Side-chain recognition between a minibinder and a Streptomyces DUF6415 protein

The starting design is an 87-residue helical minibinder that lies against a mostly helical face of its target, a DUF6415 family natural product biosynthesis protein from Streptomyces.

Target sequence: MANATAPETKGADRTVQVDVKSIRATTDLLLSPDPGFPGIGEEDNWETLYLLLRGLIMTLIPQVEIRMMGLPESDVPRACASACIGEAQMRLRIGLGDQQGVRIAVAQRLARSVKALLDHYENLASESHT

Starting design: MSENLKEFLSLVEEGAKVFRDGKYTQKELDEYEEKAHKRLIELLEKIKEELGISEKRLKAIKMFIENSDADFLGDKAEFYNIVVKNQ

Co-folded model of the target and the binder:
């Protein structure tokens, strides 16, 4: 029977609710004018951050999709959120790379998607759905 | 089609071409993207007044523009549908 899909969503819900302030603080830092922040630039920190950002994107996509499903296919906020998901999925294919400049750019692109997914998630919670 | 909407759609198409040409440095592309996003949002505000677009719809389009790479925005027909046809 088709009951195998239920377990995947529980961890995502807890992560999003508990970590929203922390997630936004992280994306704000990465998208600021000083992304070469010393704590971020350490050898192991970039791979950890890359994996964290990828995990956040993978967690947020189904959360946004759930809210989209409650809206008509013609709804403009739904269409914009759907396009954001498509872009985020393309960005998940980006490798971290070896050079620090490349690593910073990759992290920034992933952070843009995390921020955008959170923004769409919150906007889709609005009561006016037409 | 209004002049503001025509300019909006033209900028979407132009931006995508600039990013695909490969003629420009990354600094030049970043500067162009920043200017294009700003102008697109200015035009969107005028189009909102002309077409009566809701605040929730306007906010969603702004968030999409601000966080997207310019070459991802290059589908002029999709933007026309988002701004005009789904009113």
């Amino acid at each position: 029977m088709a009951n195998a899909t239920a377990p995947e969503t529980k961890g995502a819900d807890r992560t999003v609710q508990v970590d929203v302030k922390s997630i936004r603080a992280t994306t704000d830092l990465l998208l600021s004018p000083d992304p070469g922040f010393p704590g971020i630039g350490e050898e192991d920190n970039w791979e950890t951050l890359y994996l964290l950002l990828r995990g956040l994107i993978m967690t947020l996509i189904p959360q946004v999709e759930i809210r989209m499903m409650g809206l008509p296919e013609s709804d403009v906020p739904r269409a914009c959120a759907s396009a954001c998901i498509g872009e985020a999925q393309m960005r998940l294919r980006i490798g971290l790379g070896d050079q620090q400049g490349v690593r910073i750019a990759v992290a920034q692109r992933l952070a843009r998607s995390v921020k955008a997914l959170l923004d769409h998630y919150e906007n889709l919670a609005s009561e006016s759905h037409t | 089609m209004s002049e503001n909407l025509k300019e909006f759609l033209s900028l979407v198409e132009e931006g995508a071409k600039v990013f695909r040409d490969g003629k420009y440095t990354q600094k030049e592309l970043d500067e162009y993207e920043e200017k294009a996003h700003k102008r697109l949002i200015e035009l969107l505000e005028k189009i909102k007044e002309e077409l009566g677009i809701s605040e929730k719809r306007l906010k969603a389009i702004k968030m999409f523009i601000e966080n997207s790479d310019a070459d991802f925005l290059g589908d002029k027909a999709e933007f026309y549908n988002i701004v005009v046809k789904n009113q």

The binder's third helix runs across target V76, P77 and C80 and along the stretch from A116 to N123. In the following loop, binder D69 pairs with target R91, R109 and R112, while F72 in the fourth helix rests on target A83 and E87. All structures and outcomes here are model predictions, plausible but untested by experiment. Each variant edits the binder and is compared with the reference, the best design so far.

1. M63->L and G74->F come together. M63, in the third helix, lies against target D119, H120 and N123; G74, in the fourth, makes no lasting contact. Once both are made, the predicted interaction is strengthened, and this variant becomes the reference. L63 keeps D119 and H120, while F74 stays off the target. The contacts neither explain the gain nor show which edit supplies it.

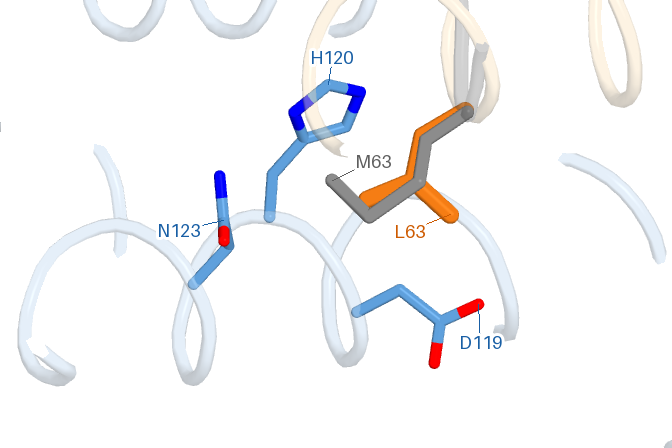
M63->L beside target D119, H120 and N123, with the old side chain gray, the new one orange and target residues blue. Here and below, any dashes link polar atoms that lie close in one sampled model; the text counts only contacts that most of the models share.

2. Here E33->R is examined, replacing a second-helix glutamate that forms a salt bridge with target R112. Predicted binding is diminished. R33 puts a positive charge beside R112, probably turning attraction into repulsion.

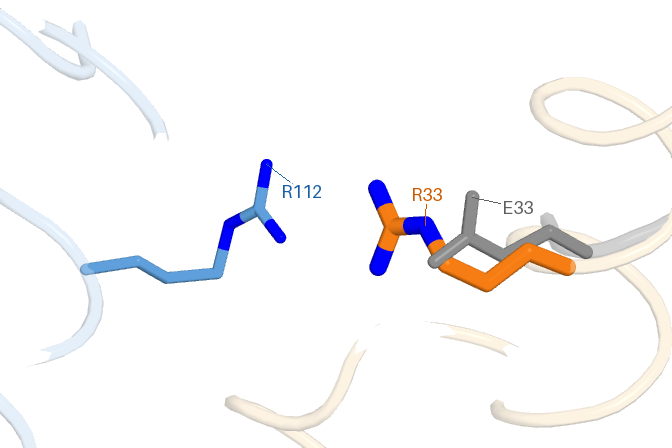
E33->R beside target R112.

3. A60->E edits a third-helix alanine nestled against target P77 and C80. Modelled binding strength seems far lower than for the reference. The variant finds no reliable placement on the target, perhaps because a longer, charged side chain cannot fit this close, nonpolar spot.

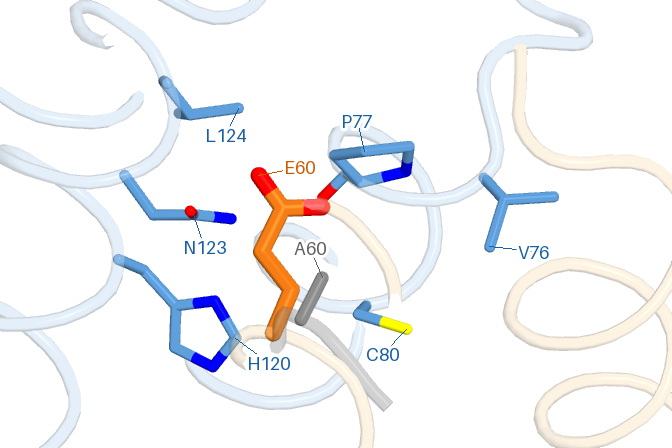
A60->E overlaid on the reference pose, with target V76, P77, C80, H120, N123 and L124.

4. N67->T is paired with F72->L. N67 touches target A116 and makes a backbone hydrogen bond to R91; F72 covers target A83, G86, E87 and M90. The modelled interface is plausibly less stable afterward. T67 keeps those contacts and adds R112, but L72 reaches only E87. Binder S68 also loses its hydrogen bond to target E87, and binder D71 comes near that like charge. Losing the broad ring may be the cost, though neither edit is tested alone.

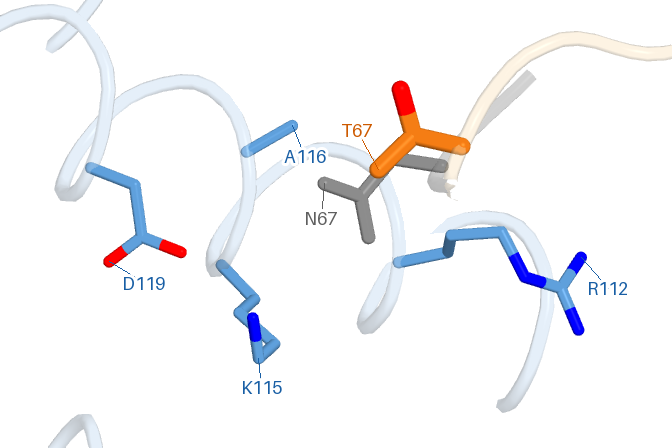
N67->T with target R112, K115, A116 and D119.

5. E33->R returns with V83->I. E33 pairs with target R112, and binder V83, in the fifth helix, touches target V76. With both made, the computed interaction is undermined. I83 still touches V76, while R33 again faces a like charge. Since E33->R is unfavorable alone, the isoleucine need not be at fault.

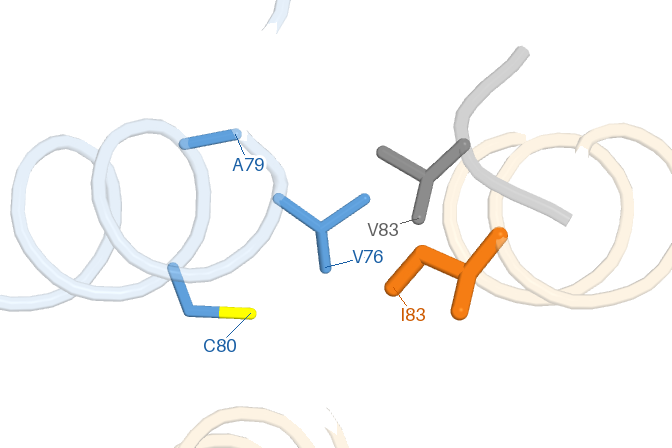
V83->I with target V76, A79 and C80.

6. Here A60->L is examined, at the alanine touching target P77 and C80. Predicted binding is greatly diminished, and no dependable bound arrangement emerges. Leucine is uncharged yet fares like glutamate, which points to size as the problem.

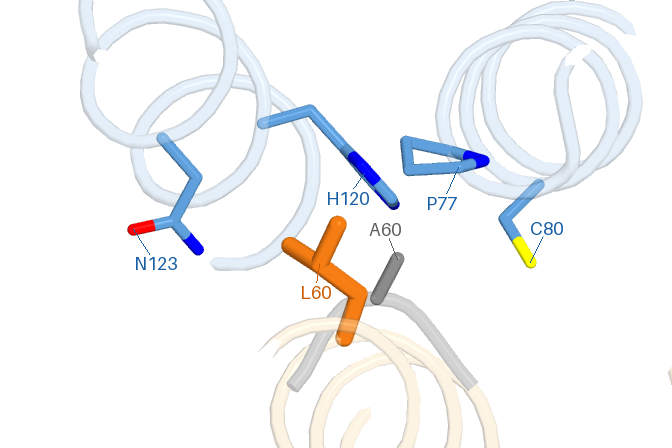
A60->L with target P77, C80, H120 and N123.

7. R57->N shortens a third-helix residue that leans on target V76. Its computed binding strength seems higher, and the variant becomes the reference. N57 still touches V76. Binder K56 gains a salt bridge to target D75, L63 reaches target N123, and N67 hydrogen-bonds to target K115, while backbone bonds from K56 to N123 and N67 to R91 disappear. The smaller residue may let the helix settle differently.

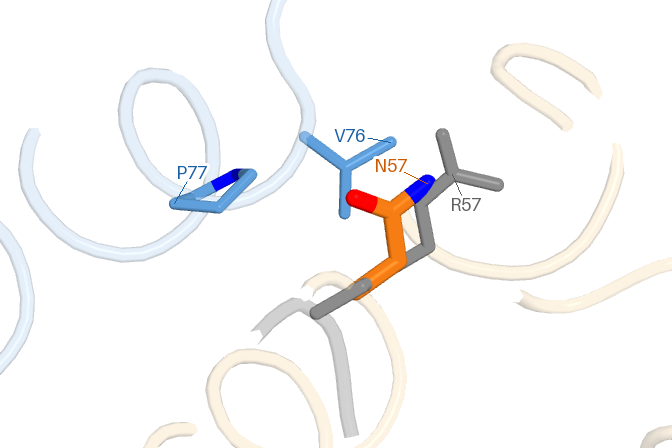
R57->N with target V76 and P77.

8. E33->D shortens a glutamate that, in this reference, only grazes target R112. The predicted interface is plausibly as stable as before, and the reference stands. D33 makes no lasting contact, but keeping a negative charge near R112 may be enough.

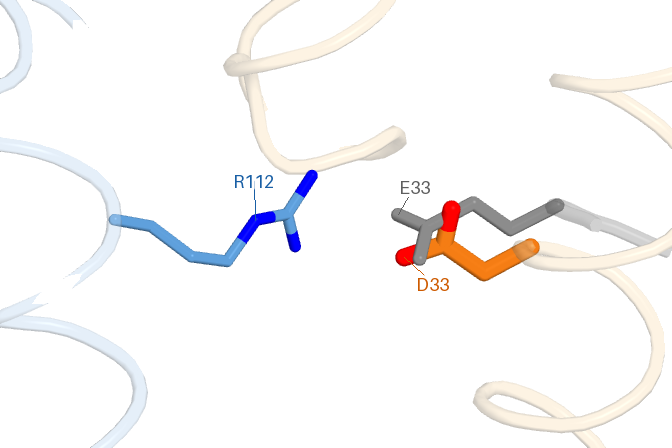
E33->D near target R112.

9. E78->Q removes the charge from a fifth-helix residue that brushes target A83. Once it is made, the modelled interaction is preserved at about the reference level, and the edit is not kept. Q78 brushes A83 too, so this charge at the rim seems to matter little.

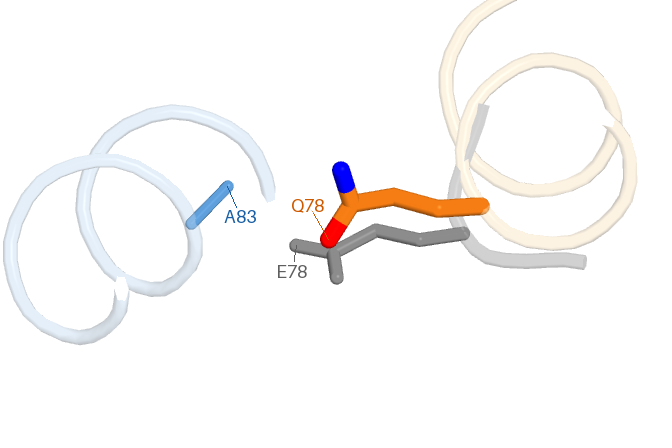
E78->Q near target A83.

10. Here E33->I and I82->V are examined together. E33 grazes target R112, and I82, in the fifth helix, rests on target A79 and C80. Predicted binding is diminished. Neither new residue holds a contact, and binder D69 loses its salt bridge to R112. The missing charge, the shorter reach at 82, or both could be responsible.

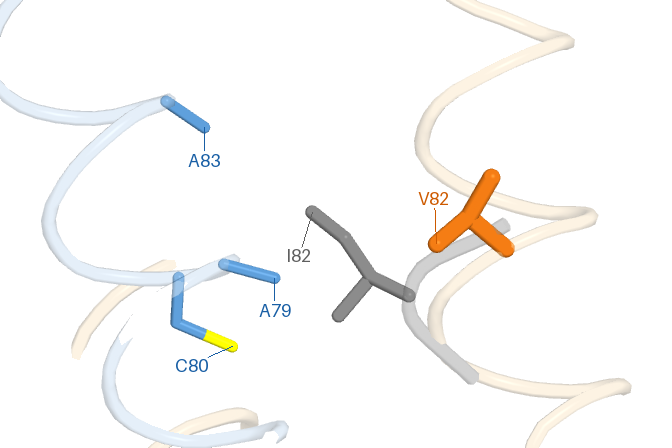
I82->V with target A79, C80 and A83.

11. N57->Y puts a ring where asparagine touches target V76. Expected binding strength seems lower than for the reference. Y57 hydrogen-bonds to target D75 and touches V76 and P77, and binder F79 reaches target C80. However, the contacts that K56, L63 and N67 gained in variant 7 vanish. Like arginine, tyrosine may be too large to allow that arrangement.

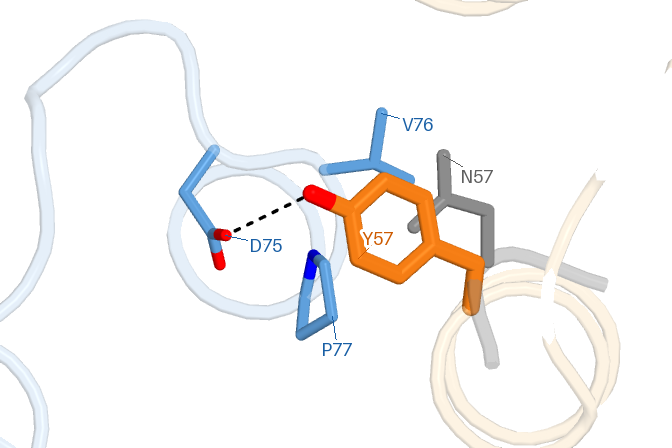
N57->Y with target D75, V76 and P77.

12. F64->L trims a third-helix residue lying on target C80 and A83. The modelled interface is plausibly more stable afterward, and this variant becomes the reference. L64 touches only C80. The contacts do not account for the gain, though leucine may fit more comfortably than the rigid ring.

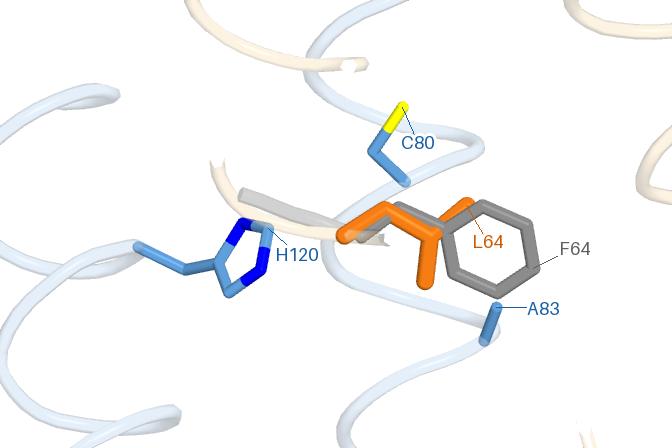
F64->L with target C80, A83 and H120.

13. A60->L is tried on the new reference, where the alanine still meets target P77 and C80. Once it is made, the predicted interaction is severely undermined. L60 touches P77 and N123 but leaves C80. Binder K56 loses target D75 and P77, and K59 loses N123, as though the leucine wedges the helix away.

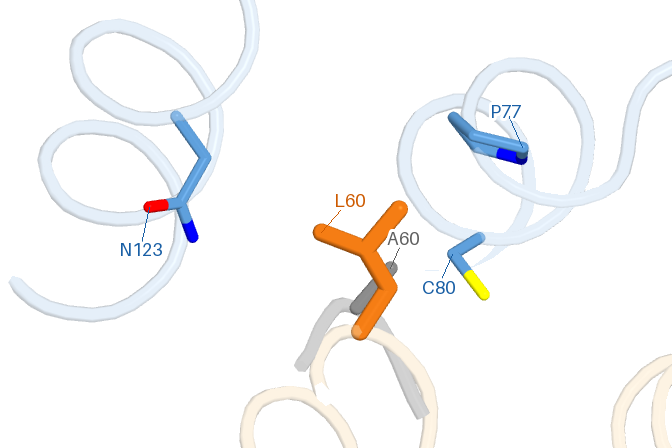
A60->L with target P77, C80 and N123.

14. Here A60->V and E78->R are examined. A60 sits on target P77 and C80, and E78 skims target A79. Computed binding is diminished. V60 adds target V76, R78 rests on A83, and binder L63 reaches H120. Yet binder K56 loses D75 and P77, and E33 loses the salt bridge to target R112 that it makes in this reference. The K56 losses echo variant 13 and suggest that even valine crowds the site, though R78 may contribute.

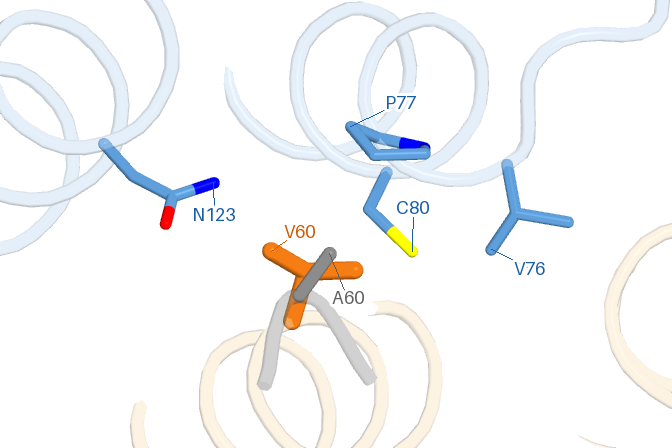
A60->V with target V76, P77, C80 and N123.

15. E33->F replaces the glutamate paired with target R112. Predicted binding strength seems lower than for the reference. F33 finds no stable contact, so a favorable charge is apparently given up for nothing.

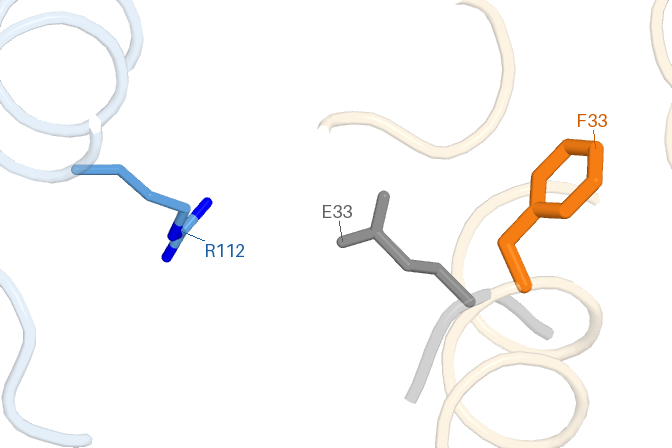
E33->F near target R112.

16. L63->E accompanies E78->K. L63 lies against target D119 and N123, while E78 skims target A79. The computed interface is plausibly much less stable afterward. E63 hydrogen-bonds to N123 but sits near the negative D119, and K78 only brushes target A83. Binder K59 loses N123 and F72 loses target M90. Repulsion at 63 is the likelier cause, although it is not isolated.

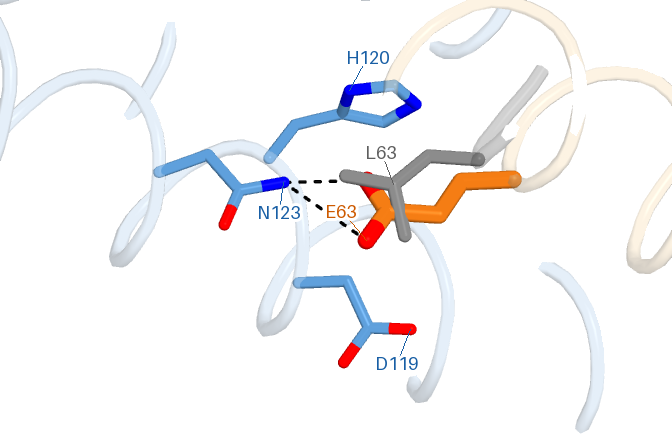
L63->E with target D119, H120 and N123.

17. E66->K reverses the charge of a third-helix residue that just reaches target R112. Once it is made, the predicted interaction is roughly preserved, and the reference stays. K66 lies near the like charge of target K115, but flexible side chains at the edge can probably avoid each other.

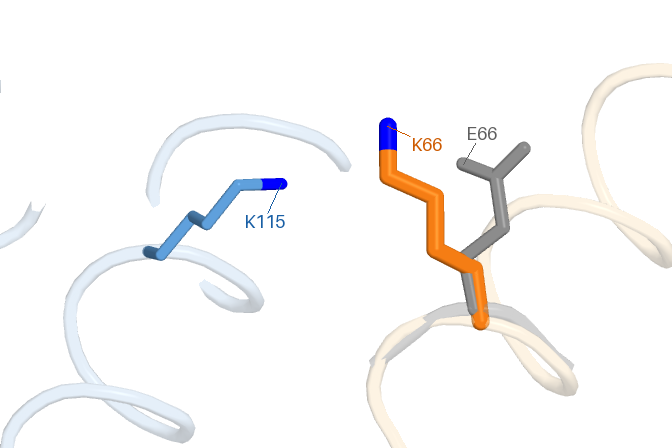
E66->K near target K115.

18. Here D69->Y is examined. The loop aspartate forms salt bridges with target R91, R109 and R112, and a backbone hydrogen bond with E87 despite their shared charge. Modelled binding is diminished. Y69 only grazes E87 and R91, and binder F72 loses target G86 and M90. A neutral ring apparently cannot replace a carboxylate among these arginines.

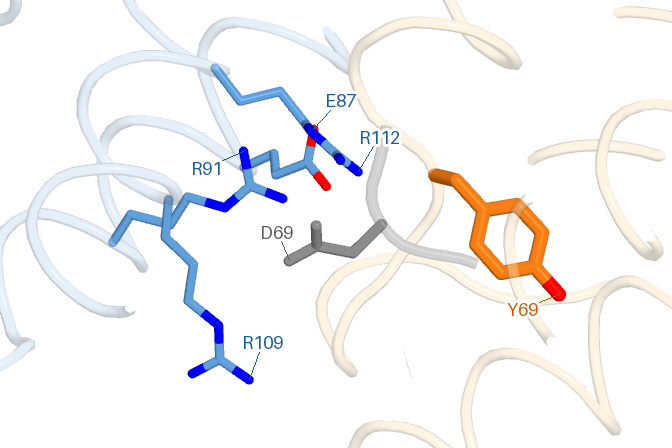
D69->Y with target E87, R91, R109 and R112.

19. E33->H is paired with I82->H. E33 bridges to target R112, and I82 rests on target A79 and C80. Predicted binding strength seems far lower than for the reference. Neither histidine keeps a contact, and binder D69 loses its bridge to R112, although binder F79 reaches C80. As in variant 10, a charge pair and a nonpolar contact are both at stake, and their shares are unknown.

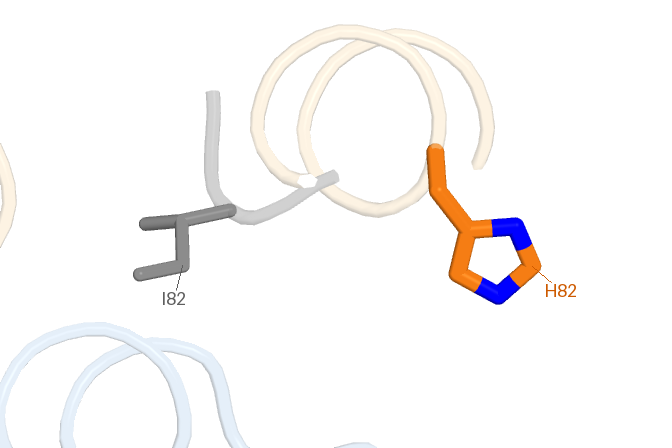
I82->H with the earlier binder overlaid on the new pose, and no target residue near enough to draw.

The best design is variant 12, carrying M63->L, G74->F, R57->N and F64->L. Its interface is modelled with confidence, and it is predicted to bind far better than the starting design.

Final sequence: MSENLKEFLSLVEEGAKVFRDGKYTQKELDEYEEKAHKRLIELLEKIKEELGISEKNLKAIKLLIENSDADFLFDKAEFYNIVVKNQ

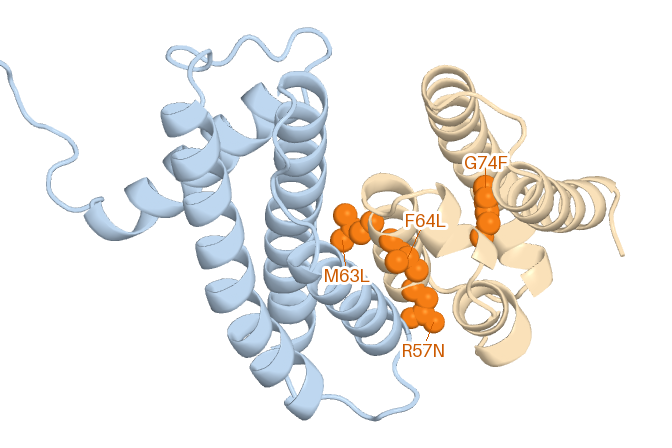
The final complex, with the target pale blue, the binder pale orange and side chains that differ from the start as orange spheres.

For this target, the predictions favor a closely seated third helix. Binder position 60 suits alanine against target P77 and C80, and every larger residue tried fares worse. Asparagine at 57 outdoes arginine and tyrosine, and leucine at 64 outdoes phenylalanine. In the favored arrangement, binder K56 pairs with target D75, and N67 hydrogen-bonds to target K115 and D119.

The predictions also favor acidic binder residues toward the target's arginines: aspartate at 69, and glutamate or aspartate at 33. On the less certain evidence of paired edits, they favor leucine at 63, phenylalanine at 72 over target A83 to M90, and isoleucine at 82 against target A79 and C80. Binder positions 66 and 78 tolerate the single edits tried. The changes to avoid are added bulk at 57 or 60, loss of negative charge at 33 or 69, and probably an acid facing target D119.